Researcher: The target is an acetyltransferase from Limnothrix, possibly just one domain of it: MTIDDLAPVFHLGEQLFQNELYPTLYRTWDEWEVTGLYNTDPEYCLIAEVEGEFAGFVLGTVIEKQVTYGYINWLGVDHRFQRRGVADSLVDRFVERTIHQGARSLFIDTDPANEPAVKFFTRKGFDNVRRHVYMSLDLGQHPYFGRLIDYEQDQVERAARKHRRRAKG

The starting nanobody, numbered sequentially along the chain, is: EVQLVESGGGLVQTGDSLRLSCAASGSTSGIDIMAWFRQAPGKQRELVARVDTGLSTNYADFAKVRFTISRDTAKQTVYLQMSSLRPEDTAVYYCAVVHLFSLYWGQGTQVTVSS

Modeller: All structures and outcomes here are computed rather than measured, with each change judged by how a predictive model rates the interface.

Researcher: What does S27K do in the binder's CDR1?

Modeller: It is computed to be neutral, so the parent sequence stays. Serine hydrogen-bonds to target R83, whereas lysine lies against that arginine and brings two positive charges together. The added packing may offset the repulsion and the lost bond.

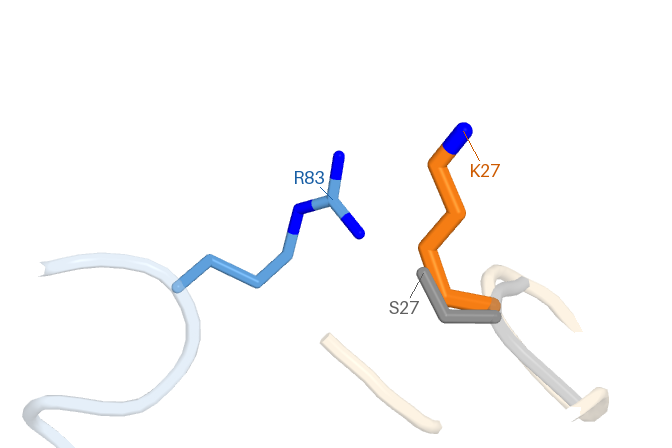
S27K beside target R83, with the old side chain gray, the new one orange and target residues blue. In every panel, a dashed line is a polar contact in that particular model; the description keeps to bonds found in a majority of the models.

Researcher: And S102R, in CDR3?

Modeller: The calculation strongly disfavors it. Serine fits against target H79 and Q82, hydrogen-bonding to Q82 and the backbone of V77. The arginine variant has no reliable pose, so its contacts are unknown, but the site probably lacks room for so long a side chain.

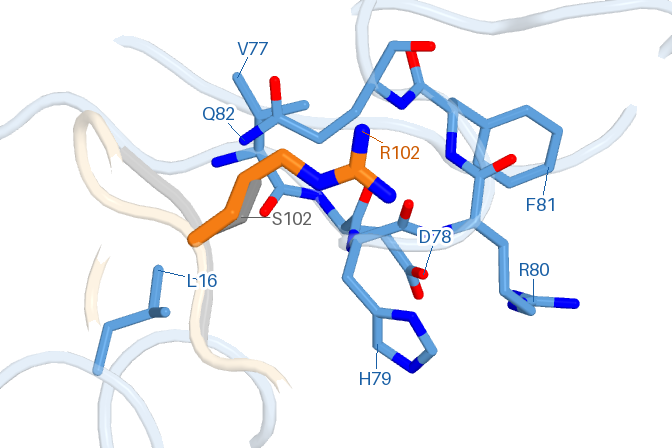
S102R laid onto the parent's pose, near target V77, H79 and Q82.

Researcher: How does G54S fare in CDR2?

Modeller: The calculation is indifferent, and glycine stays. Either residue only grazes target A113. A close approach of like charges, binder D52 and target D111, disappears without evident benefit.

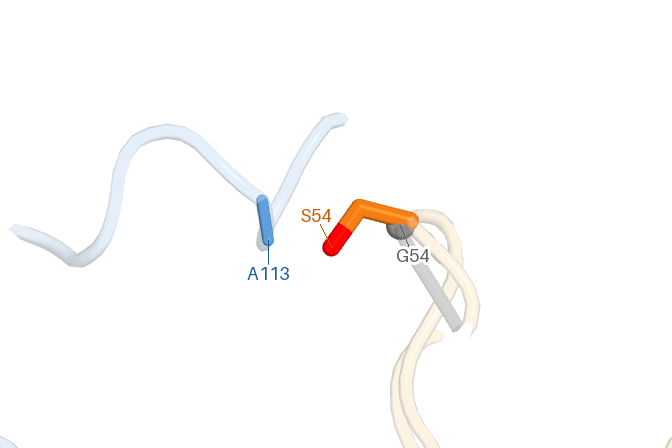
G54S with target A113.

Researcher: What about N58W, also in CDR2?

Modeller: That replacement is computed to be unfavorable. Asparagine hydrogen-bonds to the backbone of target E20 and rests on P23. Tryptophan trades both for packing against E20, while binder L47 gains contact with target L21. The small amide seems better suited to this loop's backbone than a broad ring.

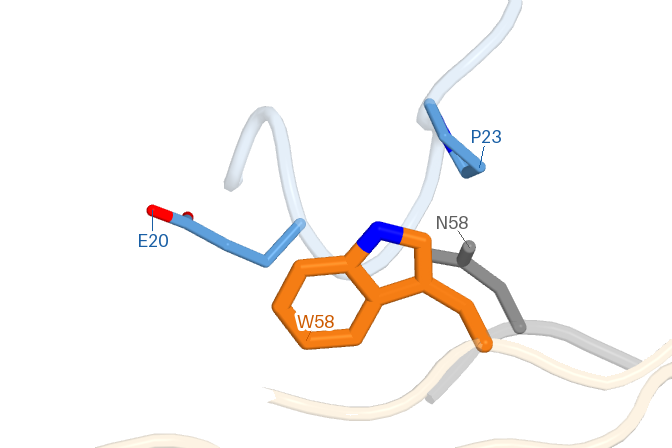
N58W with target E20 and P23.

Researcher: What happens with G30D in CDR1?

Modeller: It is favored by the calculation and becomes the parent sequence. Glycine just brushes target P116, and aspartate brushes both P116 and K119. A negative charge near that lysine may help, but such faint contacts don't establish the cause.

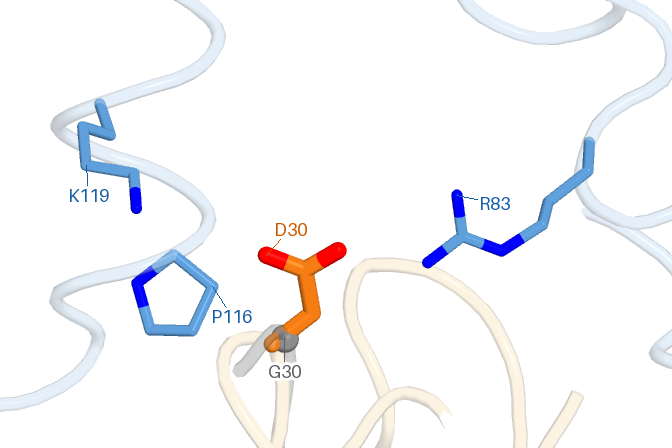
G30D with target R83, P116 and K119.

Researcher: With D30 in place, how does L103V do in CDR3?

Modeller: It is computed to be unfavorable. Leucine lies against target Q15, and valine touches both Q15 and L16. However, binder S27 loses its hydrogen bond to target R83, and binder F101 loses contact with target G76. Small shifts elsewhere may outweigh the local gain.

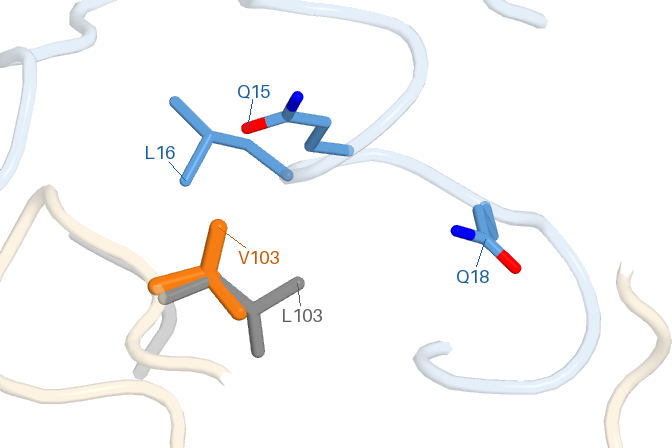
L103V with target Q15, L16 and Q18.

Researcher: What does G54V do?

Modeller: The computed effect is negligible, so the parent is unchanged. Valine makes real contact with target A113, which glycine hardly reaches. Together with the serine variant, this suggests a tolerant position at the edge of the interface.

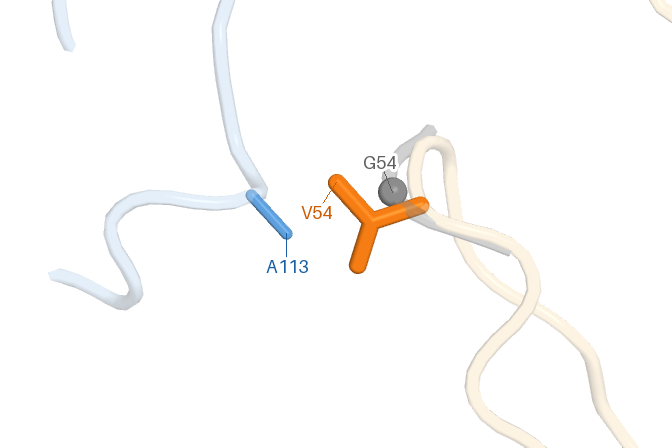
G54V with target A113.

Researcher: And an aromatic ring in CDR3, with L103Y?

Modeller: The calculation disfavors it. Tyrosine keeps the contact with target Q15 and adds L16, while binder D32 gains a hydrogen bond to target Y22. These gains don't explain the outcome, and they show that more contacts need not mean a better design.

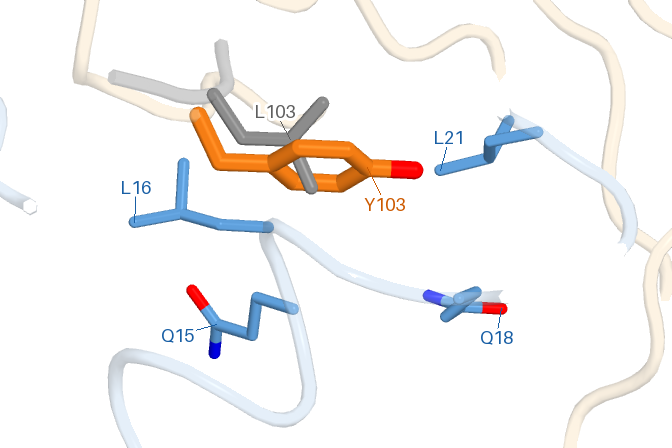
L103Y with target Q15, L16, Q18 and L21.

Researcher: What about D52W in CDR2?

Modeller: It is computed to be highly unfavorable. Aspartate sits against target A113, close to the similarly charged D111. Tryptophan removes that charge, but the model can no longer place the binder with confidence. The large ring may simply not fit.

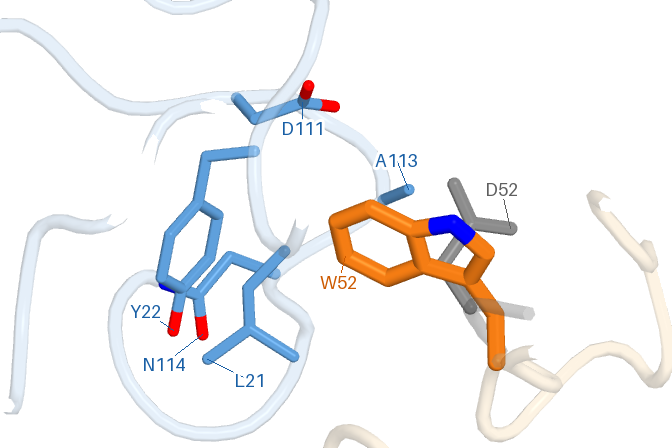
D52W with target Y22, D111, A113 and N114.

Researcher: How does F101L fare in CDR3?

Modeller: It is heavily disfavored by the calculation. Phenylalanine nestles among target L75, G76, V77, A87, F120 and F121, and its backbone hydrogen-bonds to that of V77. The leucine variant yields no dependable pose. Although also hydrophobic, leucine is smaller and lacks a flat ring, so it probably fills this pocket poorly.

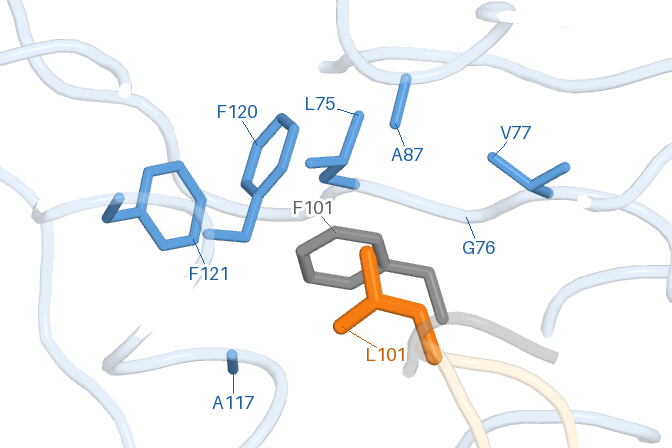
F101L with target L75, V77, A87, F120 and F121.

Researcher: What does D32Y do in CDR1?

Modeller: This one is computed to be favorable, and it joins G30D in the parent sequence. Aspartate hydrogen-bonds to target N114 and touches N114 and P116. Tyrosine gives up the bond but spreads across Y22, A113, N114 and P116. Aromatic rings pack well against proline and other rings, which may account for the gain. It comes despite binder D52 losing contact with target A113, and binder F101 with target G76 and V77.

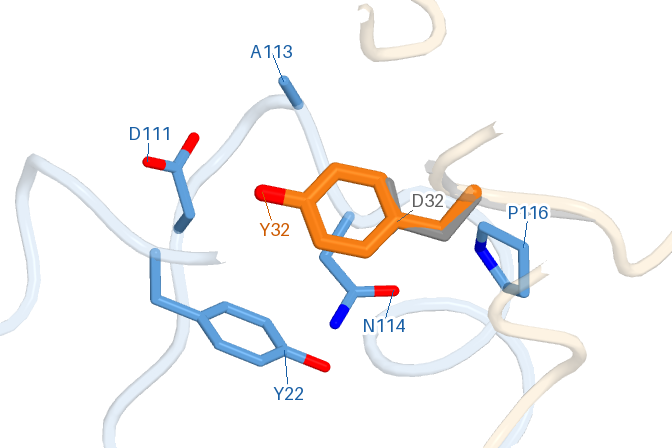
D32Y with target Y22, A113, N114 and P116.

Researcher: On that parent, what about R50K in CDR2?

Modeller: The calculation disfavors it. Both side chains lie against target L21 and P23, but only arginine hydrogen-bonds to the L21 backbone. Binder N58 also loses its hold on target E20 and P23, and binder F101 its contact with target A117. Positive charge alone seems insufficient without arginine's reach and hydrogen-bonding geometry.

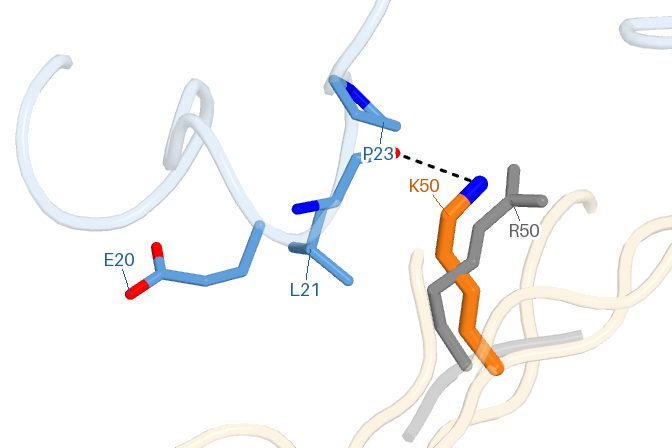
R50K with target E20, L21 and P23.

Researcher: And F101L again, now alongside Y32?

Modeller: It is computed to be very unfavorable here too. This time there is a pose, in which leucine keeps the backbone bond to target V77 and touches L75 and V77. It misses A87, A117, F120 and F121, all reached by phenylalanine. That supports the idea that filling the pocket matters beyond the backbone pairing.

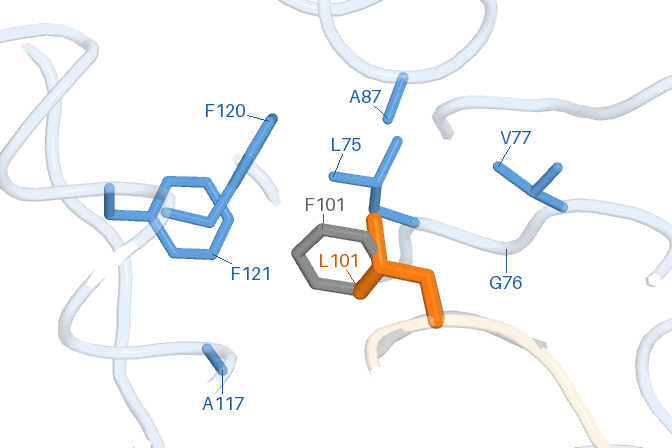
F101L in the Y32 background, with target L75, V77, A117, F120 and F121.

Researcher: What happens with S102H?

Modeller: The variant is disfavored by the calculation. Histidine rests against target V77, H79 and Q82 but makes neither of serine's hydrogen bonds. Binder H99 loses its backbone bond to target Q82, and binder F101 loses target A117. New links from binder Y104 to target Q82 and binder L103 to target L16 don't compensate. As with arginine, a larger residue seems ill suited to the place of this small hydroxyl.

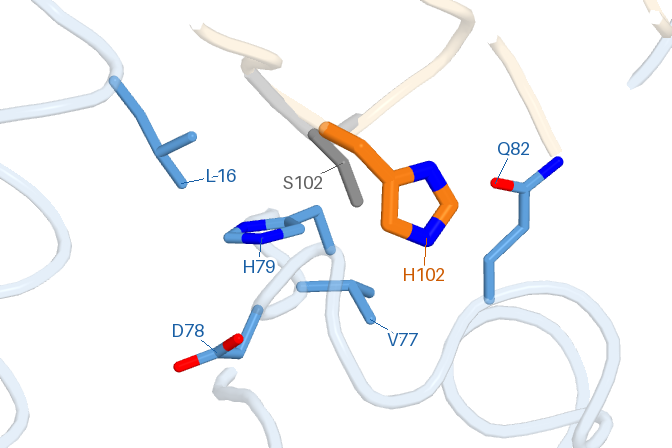
S102H with target V77, H79 and Q82.

Researcher: How about I33Y in CDR1?

Modeller: The calculation disfavors it by a wide margin. Isoleucine touches target L21 and Y22, but tyrosine keeps only L21. Binder N58 loses its contacts with target E20 and P23, though binder F101 regains target V77. The ring may push this target loop out of register, so what suits position 32 does not carry over to its neighbor.

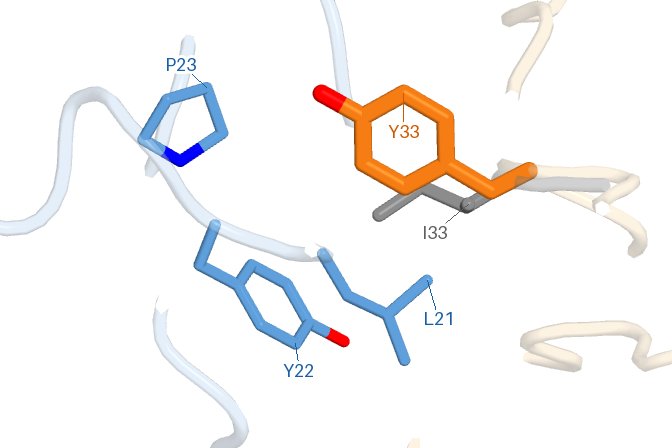
I33Y with target L21, Y22 and P23.

Researcher: What does L103I do?

Modeller: It is computed to make little difference, and leucine stays. In this parent, L103 contributes a backbone hydrogen bond to target H79. Isoleucine preserves it and adds packing against Q15 and L16. Valine and tyrosine touched that pair too, so reaching it appears to earn little.

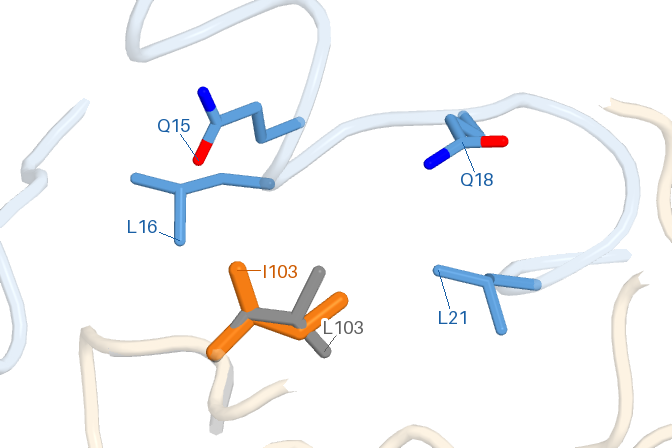
L103I with target Q15, L16, Q18 and L21.

Researcher: And R50W?

Modeller: That is computed to be unfavorable. Tryptophan still covers target L21 and P23, but its hydrogen bond goes to the backbone of E20 instead of L21. Binder Y32 and I33 both lose target Y22, and binder N58 loses target P23, although binder Y104 gains a bond to the backbone of target H79. The ring seems to unsettle its neighbors' packing.

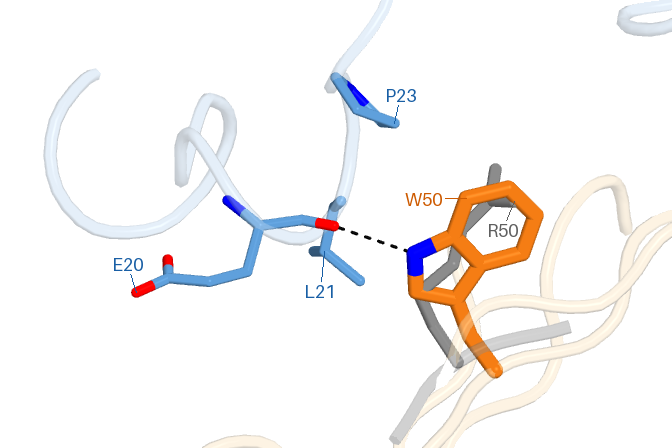
R50W with target E20, L21 and P23.

Researcher: What about a small polar residue there, R50T?

Modeller: It is disfavored by the calculation. Threonine touches target L21 but loses P23 and the hydrogen bond, while binder F101 swaps target A117 for V77. All three replacements of R50 give up the bond to the L21 backbone, which is a plausible shared cause.

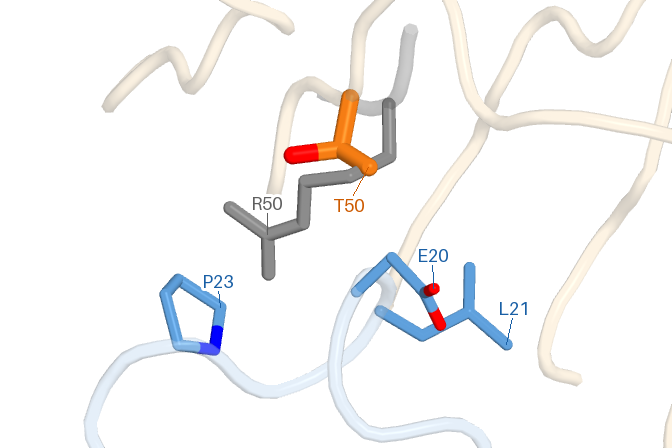
R50T with target E20, L21 and P23.

Researcher: Which design comes out best overall?

Modeller: G30D/D32Y is computed to be far more favorable than the start, with moderate confidence in its predicted interface. Its sequence is: EVQLVESGGGLVQTGDSLRLSCAASGSTSDIYIMAWFRQAPGKQRELVARVDTGLSTNYADFAKVRFTISRDTAKQTVYLQMSSLRPEDTAVYYCAVVHLFSLYWGQGTQVTVSS

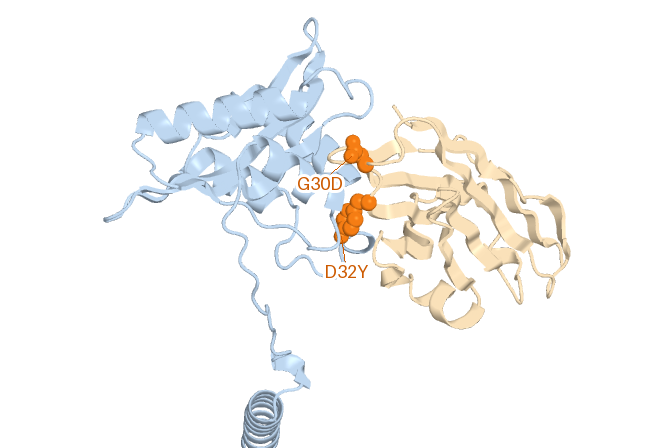
The whole final complex, with the target pale blue, the binder pale orange and the G30D/D32Y side chains as orange spheres.

Researcher: So what does this target want from a binder?

Modeller: In CDR3, the predictions favor phenylalanine at 101, filling the hydrophobic pocket of target L75, A87, A117, F120 and F121. Beside it they favor a small serine at 102, hydrogen-bonded to target V77 and Q82. Along the target's E20 to P23 loop, they prefer a compact hydrophobic binder I33, with binder R50 and N58 bonding to the loop's backbone. The gains come from CDR1: tyrosine at 32, spanning target Y22, A113, N114 and P116, and aspartate at 30, whose role is less clear.

Binder positions 27 and 54 tolerate the replacements tried, and 103 accepts isoleucine but not valine or tyrosine. The predictions argue against shrinking F101, replacing R50, or putting bulky side chains at 33, 52, 58 or 102.